The target is a DUF5615 domain-containing protein.

Target sequence: MPYPSNQFDAAVRFLFDECLTPRLVELVFDHGYVGSHVVQSGLGGRPDWMIANYAVEAGRIFVTNDGKDYRPIYRKFNRHPGLIVILPSVSAARQIDLLTRVLRFIDDQITVVDQLVQIDKHGKITMQDWTAQPI

Starting minibinder sequence: MMTPAEHRAEVDRLIAEVQPRQDPILAPYNVFDRELNARYRSGAISEAEYERQIDAAQAETAAKLIPEFRELDRLVSLLE

Predicted starting complex, target first:
């Protein structure tokens, strides 16, 4: 499902947080999407608020295992491409499993723009409006 | 064209050029953040005023940095 407001981007684009395995870039490619990792974008070691602002300006869905820090940041944006939160402190193999489940969920949605998507330890996915200006 | 190792090395070189440009932009923010937080902790400003000012400072600083990140993304894309 493409990002509907992106006139210059025909494919859904992801940005993966520094602590996540770079193997997730290949995973989204295999599902017909595009992704990059924070280190590959020159953002390694930068503050969370800066990474989030970049993701929004670049039109990328941000994927993190640090929901505690990123949920409050994204709550302050009026619009954003989407925030995906997966479990912290899990193996690369588990990250791949969790994101695979999220990607299958996303395939059934119209959009994740302005949405917070979370997956719990049982694999249950929730999606909810998450902006400063709920409509 | 480039081998994977050559590509990685060139990306690292570009990042090394960009990161020093970012530091002078971030340093004033870090000073402001420290001073504003001290005023909040001392009670000189309310939580709402602290949040308003820190949000504005982050937005202003991000606006200065985003063009640098977009340029790096563009340069990296030309390697591929």
């Amino acid at each position: 499902m493409p990002y509907p407001s992106n006139q210059f981007d025909a494919a859904v684009r992801f940005l993966f947080d520094e602590c996540l395995t770079p193997r997730l870039v290949e995973l989204v490619f295999d599902h017909g999407y595009v992704g990059s990792h924070v280190v590959q974008s020159g953002l390694g070691g930068r503050p969370d608020w800066m990474i989030a602002n970049y993701a929004v300006e670049a039109g990328r869905i941000f994927v993190t295992n640090d929901g505690k820090d990123y949920r409050p940041i994204y709550r302050k944006f009026n619009r954003h491409p989407g925030l995906i939160v997966i479990l912290p402190s899990v193996s690369a193999a588990r990250q791949i499993d969790l994101l695979t489940r999220v990607l299958r969920f996303i395939d059934d949605q119209i959009t994740v723009v302005d949405q917070l998507v979370q997956i719990d330890k049982h694999g249950k996915i929730t999606m909810q409006d998450w902006t400063a200006q709920p409509i | 064209m480039m081998t994977p190792a050559e590509h990685r090395a060139e990306v690292d070189r570009l990042i090394a050029e960009v990161q020093p440009r970012q530091d002078p932009i971030l340093a004033p923010y870090n000073v402001f953040d420290r001073e504003l937080n001290a005023r909040y902790r001392s009670g000189a400003i309310s939580e709402a005023e602290y949040e308003r000012q820190i949000d504005a400072a982050q937005a202003e600083t991000a606006a200065k940095l985003i063009p640098e990140f977009r340029e790096l993304d563009r340069l990296v894309s030309l390697l591929e």

Every structure here is predicted, and every binding outcome is computed from the modelled interface rather than measured.

## Trial 1: binder positions 26 and 62

Were the binder to take on p.Leu26Glu and p.Ala62Ser, predicted binding would stay about the same. Leu26, in the first helix, rests against the target's Arg46, Trp49 and Met50. Glutamate keeps Met50 and forms a salt bridge with Arg46, but gives up Trp49. In the second helix, Ser62 adds a hydrogen bond to target Asn53, and Asp73 pairs with target Arg60. The polar gains may offset the lost packing. The starting design remains the current lead.

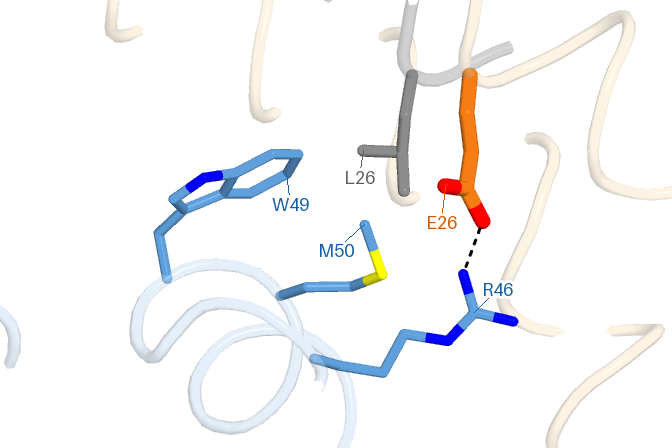
The p.Leu26Glu change, with the old side chain gray, the new one orange, and target Arg46, Trp49 and Met50 blue. Here and below, any dashes link polar atoms that lie close in one sampled model; some don't hold up in repeat predictions, and the text doesn't count them.

## Trial 2: binder position 19

Once p.Gln19Glu is introduced, binding is expected to decrease relative to the current lead. Gln19, in the first helix, makes a backbone hydrogen bond to target Arg46. Glutamate replaces this with a salt bridge, and binder Asp73 again pairs with target Arg60. These seemingly favorable contacts do not explain the loss, and the change is dropped.

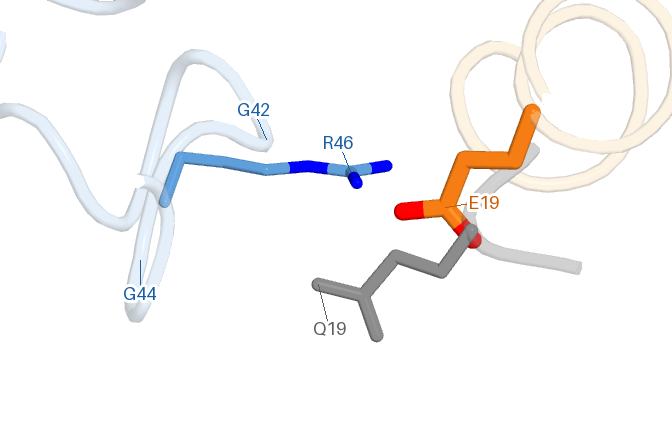
The p.Gln19Glu change beside target Gly42, Gly44 and Arg46.

## Trial 3: binder positions 62 and 64

Binding after p.Ala62Phe and p.Lys64Leu is predicted to be much stronger. Ala62 touches only target Asn53, whereas the phenylalanine ring also reaches Tyr54 and Glu57. Neither lysine nor leucine at position 64 has a lasting target contact. In the first helix, Ile15 now meets target Gln40, while Gln19 lies against target Gly42 and hydrogen bonds to the Gly44 backbone. Broader packing may help, but the two changes arrive together, so neither can take the credit alone. Both enter the current lead.

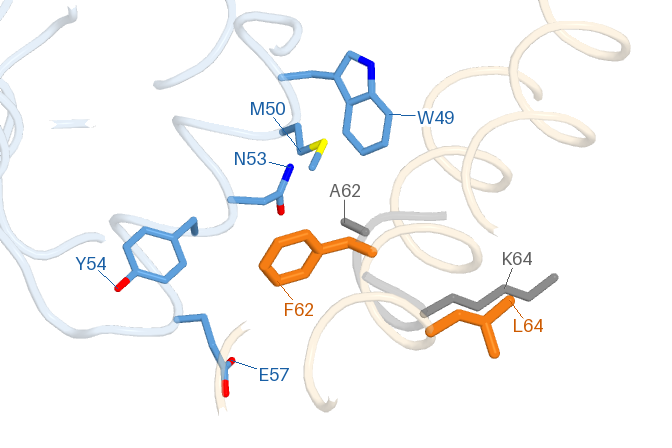
The p.Ala62Phe and p.Lys64Leu changes with target Trp49, Met50, Asn53, Tyr54 and Glu57.

## Trial 4: binder position 19

Were the binder to adopt p.Gln19Asp, the predicted result would be a large loss of binding. In the current lead, Gln19 hydrogen bonds to the backbone of target Gly42 and Gly44. Aspartate keeps only the backbone bond to target Arg46, and binder Gln22 loses its hold on target Gly42 and Met50. A likely reason is that an amide can donate hydrogen bonds to backbone carbonyls, which a carboxylate cannot. Gln19 stays.

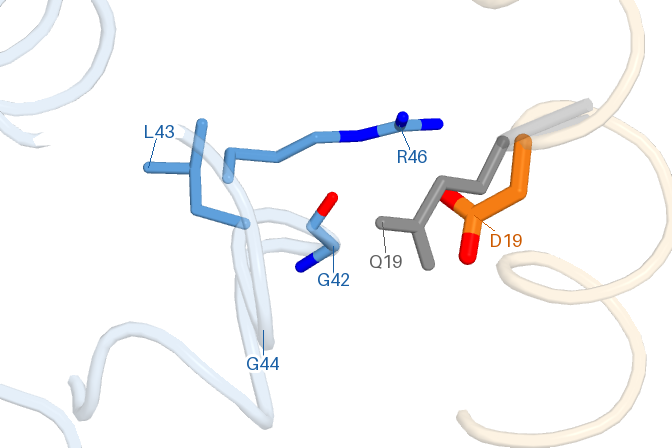
The p.Gln19Asp change beside target Gly42, Leu43, Gly44 and Arg46.

## Trial 5: binder position 55

With p.Asp55Asn in place, binding is expected to stay level with the current lead. Asp55, in the second helix, forms a salt bridge with target Lys76, which neutral asparagine only brushes. That pairing appears dispensable, perhaps because binder Glu51 also engages Lys76. The change is not kept.

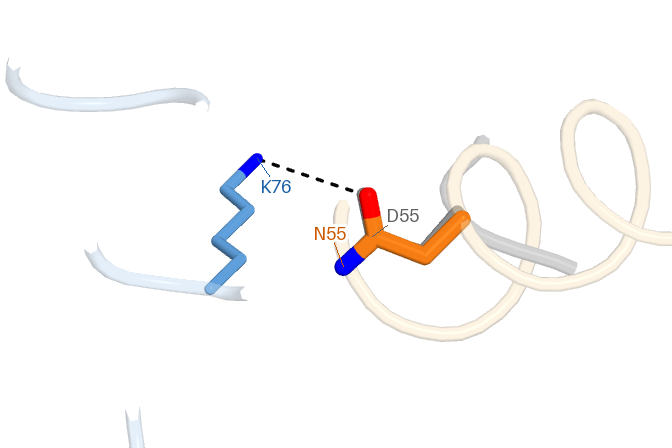
The p.Asp55Asn change beside target Lys76.

## Trial 6: binder positions 22 and 51

Modelled binding after p.Gln22Lys and p.Glu51Asp is weaker. Gln22 hydrogen bonds to target Gly42 and Arg46 and leans on Met50, whereas lysine puts a positive charge beside Arg46. The shorter Asp51 loses the salt bridge to target Lys76. Binder Gln19 and Asp23 also lose their bonds to Arg46, which suggests repulsion, although the changes are not tested separately. Neither is kept.

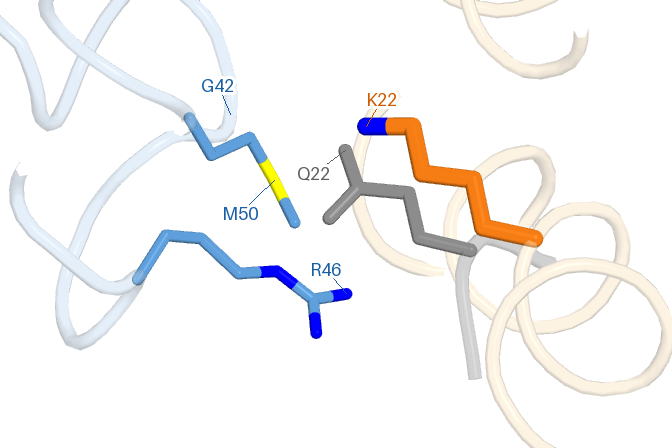
The p.Gln22Lys change beside target Gly42, Arg46 and Met50.

## Trial 7: binder positions 23 and 69

If the binder took on p.Asp23Ala and p.Phe69Lys, predicted binding would fall sharply. Asp23 forms a salt bridge with target Arg46, and Phe69 nestles among target Leu43, Met50 and Tyr54. The variant cannot be placed reliably on the target, so its contacts are unknown. Removing a charge pair and putting a charge into a hydrophobic patch could each be costly. Both changes are discarded.

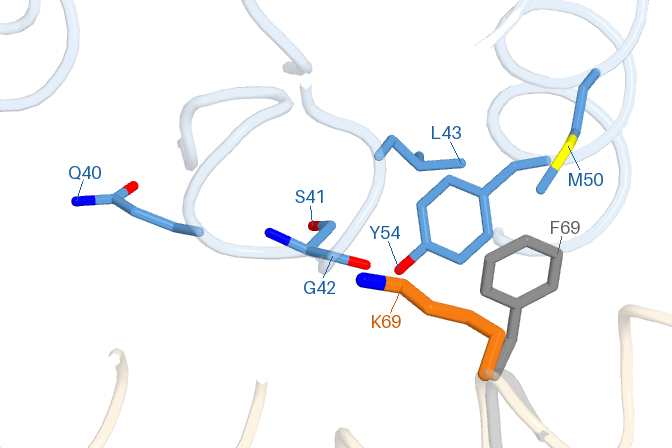
The p.Phe69Lys change, with the variant overlaid on the earlier design's pose, near target Leu43, Met50 and Tyr54.

## Trial 8: binder position 19

When p.Gln19Glu is applied to the current lead, binding is expected to decrease. Glutamate matches glutamine in length, yet it loses the hydrogen bonds to target Gly42 and Gly44 and only grazes Arg46. Binder Gln22 also slips off target Met50. Together with trials 2 and 4, this suggests a preference for the neutral amide over an acid of either length. Gln19 stays.

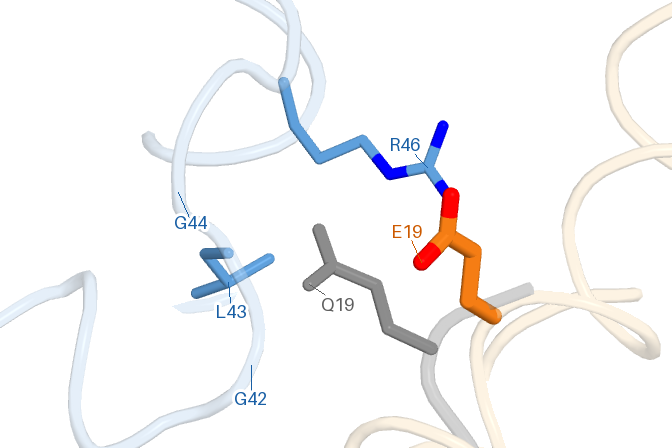
The p.Gln19Glu change beside target Gly42, Leu43, Gly44 and Arg46.

## Trial 9: binder positions 23 and 29

Binding after p.Asp23Tyr and p.Tyr29Leu is computed to be much weaker. Tyr23 scarcely reaches target Arg46, where aspartate forms a salt bridge, while Leu29 preserves tyrosine's contact with target Trp49. Binder Ile15 and Gln19 shed the contacts gained in trial 3. The missing salt bridge is a plausible cause, though losing the ring at position 29 may also matter. Neither change is kept.

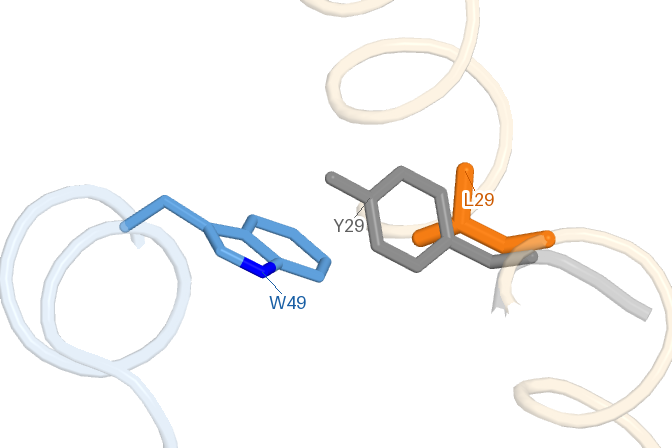
The p.Tyr29Leu change beside target Trp49.

## Trial 10: binder position 22

Were the binder to take on p.Gln22Met, the result would be a predicted improvement in binding. Methionine gives up glutamine's hydrogen bonds to target Gly42 and Arg46 but still lies against Met50, which may suit a flexible, nonpolar neighbor better.

The binder also shifts. Its Gln19 gains a hydrogen bond to target Arg46, its Phe69 meets target Asn53, and its Leu72 meets target Leu43. In exchange, binder Ile15, Gln19 and Phe62 loosen from target Gln40, Gly44 and Tyr54, respectively. The benefit may therefore come partly from repositioning. Met22 joins the current lead.

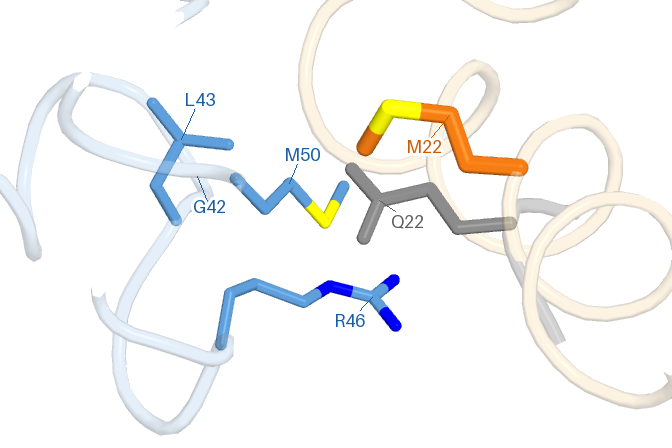
The p.Gln22Met change beside target Gly42, Leu43, Arg46 and Met50.

## Trial 11: binder positions 15 and 61

Once p.Ile15Lys and p.Thr61Ser are introduced, binding is expected to drop far below the current lead. Ile15 only skims target Gln40, Ser41 and Gly42. Lysine hydrogen bonds to the target's Gly44 backbone but brings its positive charge near Arg46. Ser61, lacking threonine's methyl group, nearly loses target Trp49. The binder moves, and its Gln19, Met22 and Asp23 all lose contacts. Repulsion and thinner packing may both contribute, and neither change is kept.

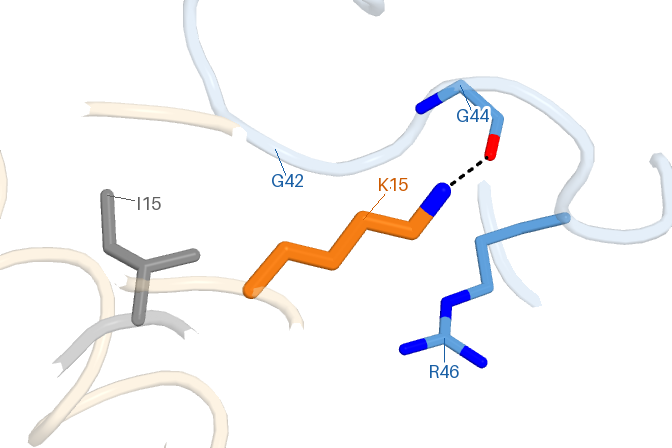
The p.Ile15Lys change, with the old binder overlaid on the new pose, near target Gly42, Gly44 and Arg46.

## Trial 12: binder position 79

Predicted binding after p.Leu79Asn is about the same. This position ends the second helix, and neither side chain holds a steady contact with the target, which probably explains the tolerance. The current lead keeps Leu79.

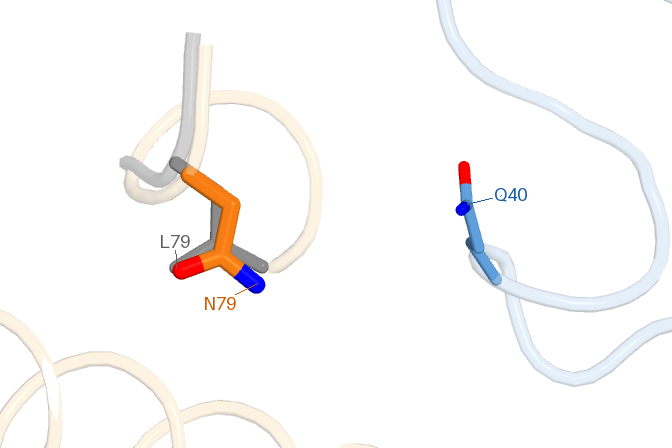
The p.Leu79Asn change shown with target Gln40.

## Trial 13: binder positions 61 and 62

Were the binder to carry p.Thr61Gly and p.Phe62Ile, modelled binding would be essentially unchanged. Glycine removes threonine's contact with target Trp49. Isoleucine keeps target Asn53 and trades Glu57 for Trp49, so it may compensate for its neighbor. The current lead stands.

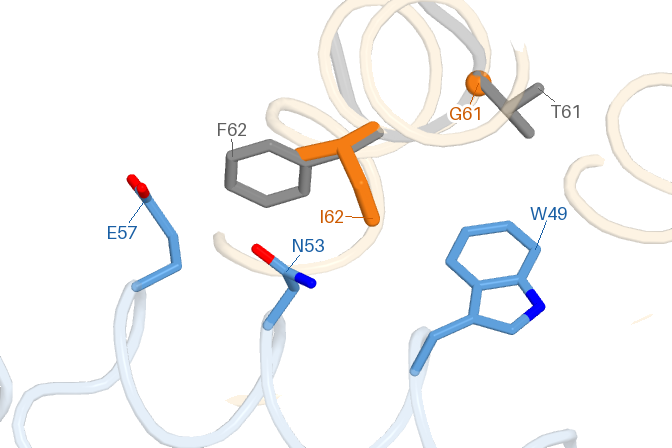
The p.Phe62Ile and p.Thr61Gly changes beside target Trp49, Asn53 and Glu57.

## Trial 14: binder positions 69 and 80

With p.Phe69Leu and p.Glu80Arg, binding is expected to decrease greatly relative to the current lead. Leu69 retains target Met50 and Tyr54 but loses Asn53. The terminal Glu80 rests on target Val34 and forms a salt bridge with Arg60, and arginine does neither. Binder Met22, Leu72 and Asp73 also lose contacts. The charge reversal, the smaller hydrophobic side chain or both could be responsible. Both changes are dropped.

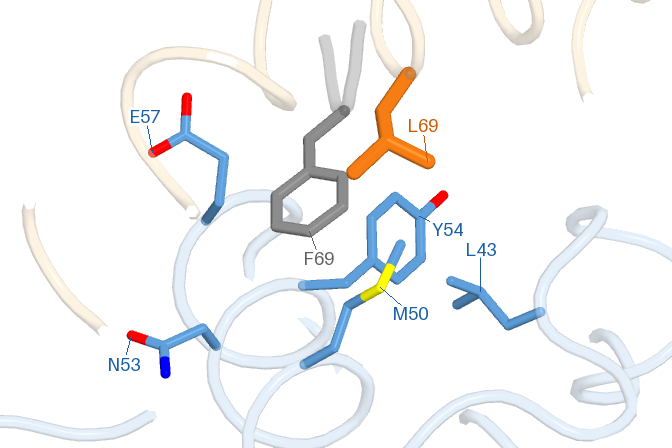
The p.Phe69Leu change beside target Leu43, Met50, Asn53, Tyr54 and Glu57.

## Trial 15: binder positions 62 and 79

Binding after p.Phe62Ala and p.Leu79Gly is predicted to be much the same. Alanine keeps target Asn53 and loses Glu57, while position 79 still has no stable partner. Restoring the original alanine at no apparent cost cautions against crediting the ring alone for trial 3, although the rest of the binder now differs. Neither change is carried forward.

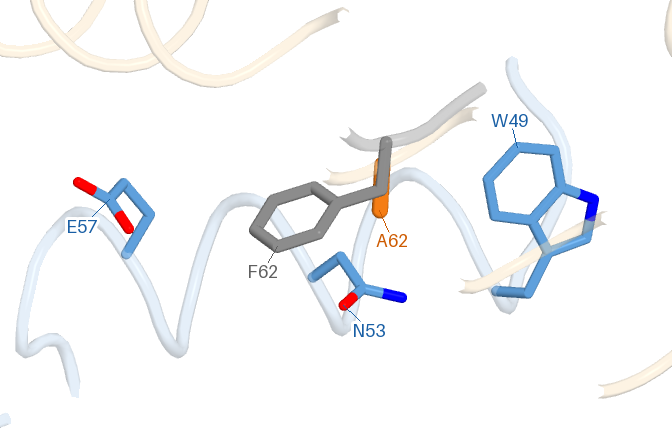
The p.Phe62Ala change beside target Trp49, Asn53 and Glu57.

## Trial 16: binder positions 58 and 66

If the binder adopted p.Gln58Tyr and p.Ile66Tyr, the computed result would be a large loss of binding. In the second helix, Gln58 lies against target Trp49, and Ile66 lightly touches target Glu57. Two bulky rings might crowd the interface, but the variant's placement is too uncertain to show a cause. Both changes are discarded.

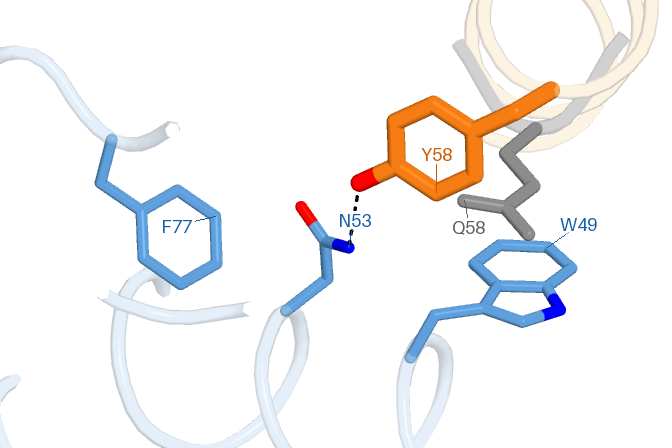
The p.Gln58Tyr change shown with target Trp49, Asn53 and Phe77.

## Trial 17: binder position 62

Once p.Phe62Arg is introduced, binding is expected to stay level with the current lead. Arginine keeps the contact with target Asn53, but neither rests on Glu57 nor pairs with its charge. Every residue tried here reaches Asn53, which may be all this position now needs. Phe62 stays.

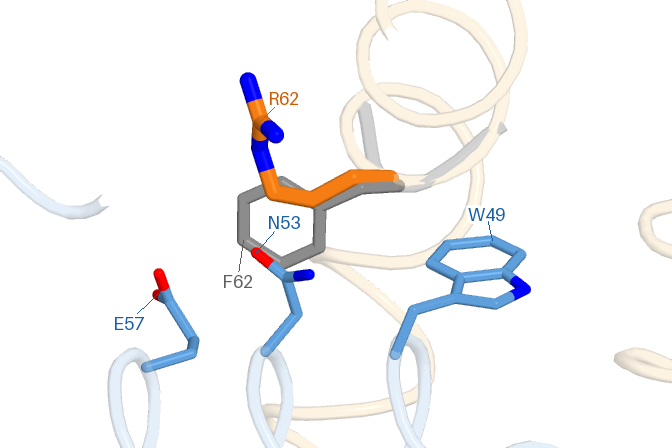
The p.Phe62Arg change beside target Trp49, Asn53 and Glu57.

## Trial 18: binder position 80

Predicted binding after p.Glu80Ala is much weaker. Alanine loses the contact with target Val34 and the salt bridge with Arg60. The binder shifts, gaining some packing at its positions 15, 62 and 69 but losing contacts made by its Gln19, Met22 and Asp23. This single change suggests that Glu80 helps anchor the whole arrangement, and its removal could be enough to explain trial 14. Glu80 stays.

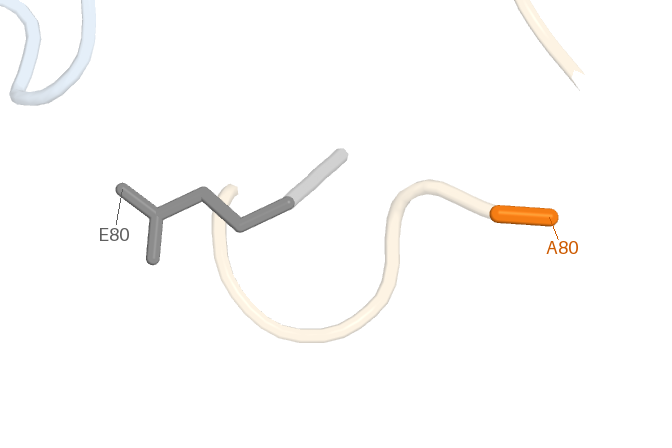
The p.Glu80Ala change, with the old binder overlaid on the new pose and no target residue close enough to draw.

## What the predictions favor

The best design is that of trial 10, which carries p.Gln22Met, p.Ala62Phe and p.Lys64Leu. Its interface is modelled with confidence, and it is predicted to bind far better than the start.

Final sequence: MMTPAEHRAEVDRLIAEVQPRMDPILAPYNVFDRELNARYRSGAISEAEYERQIDAAQAETFALLIPEFRELDRLVSLLE

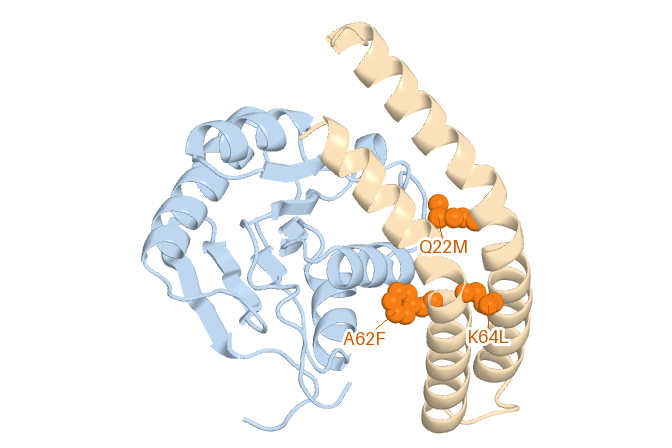
The final complex, with the target pale blue, the binder pale orange and the side chains that differ from the start as orange spheres.

On the binder's first helix, the predictions favor a neutral amide at position 19 for the target loop around Gly42, an acid at 23 for target Arg46, and methionine at 22 against target Met50. Binder Leu26, Tyr29, Gln58, Leu65, Phe69 and Leu72 cover the largely hydrophobic surface of target Leu43, Trp49, Met50 and Tyr54. At the binder's far end, glutamate at 80 is strongly favored opposite target Arg60, beside an acid at 73 that pairs with target Arg13 and Arg60. Single changes support the preferences at 19, 22 and 80, while the others rest on contacts or paired changes.

Binder positions 55, 62 and 79 appear tolerant. The predictions disfavor acids at 19 and the removal of Glu80. Less certainly, they argue against lysine near target Arg46, the loss of binder Asp23, a charge at 69, and tyrosines at both 58 and 66.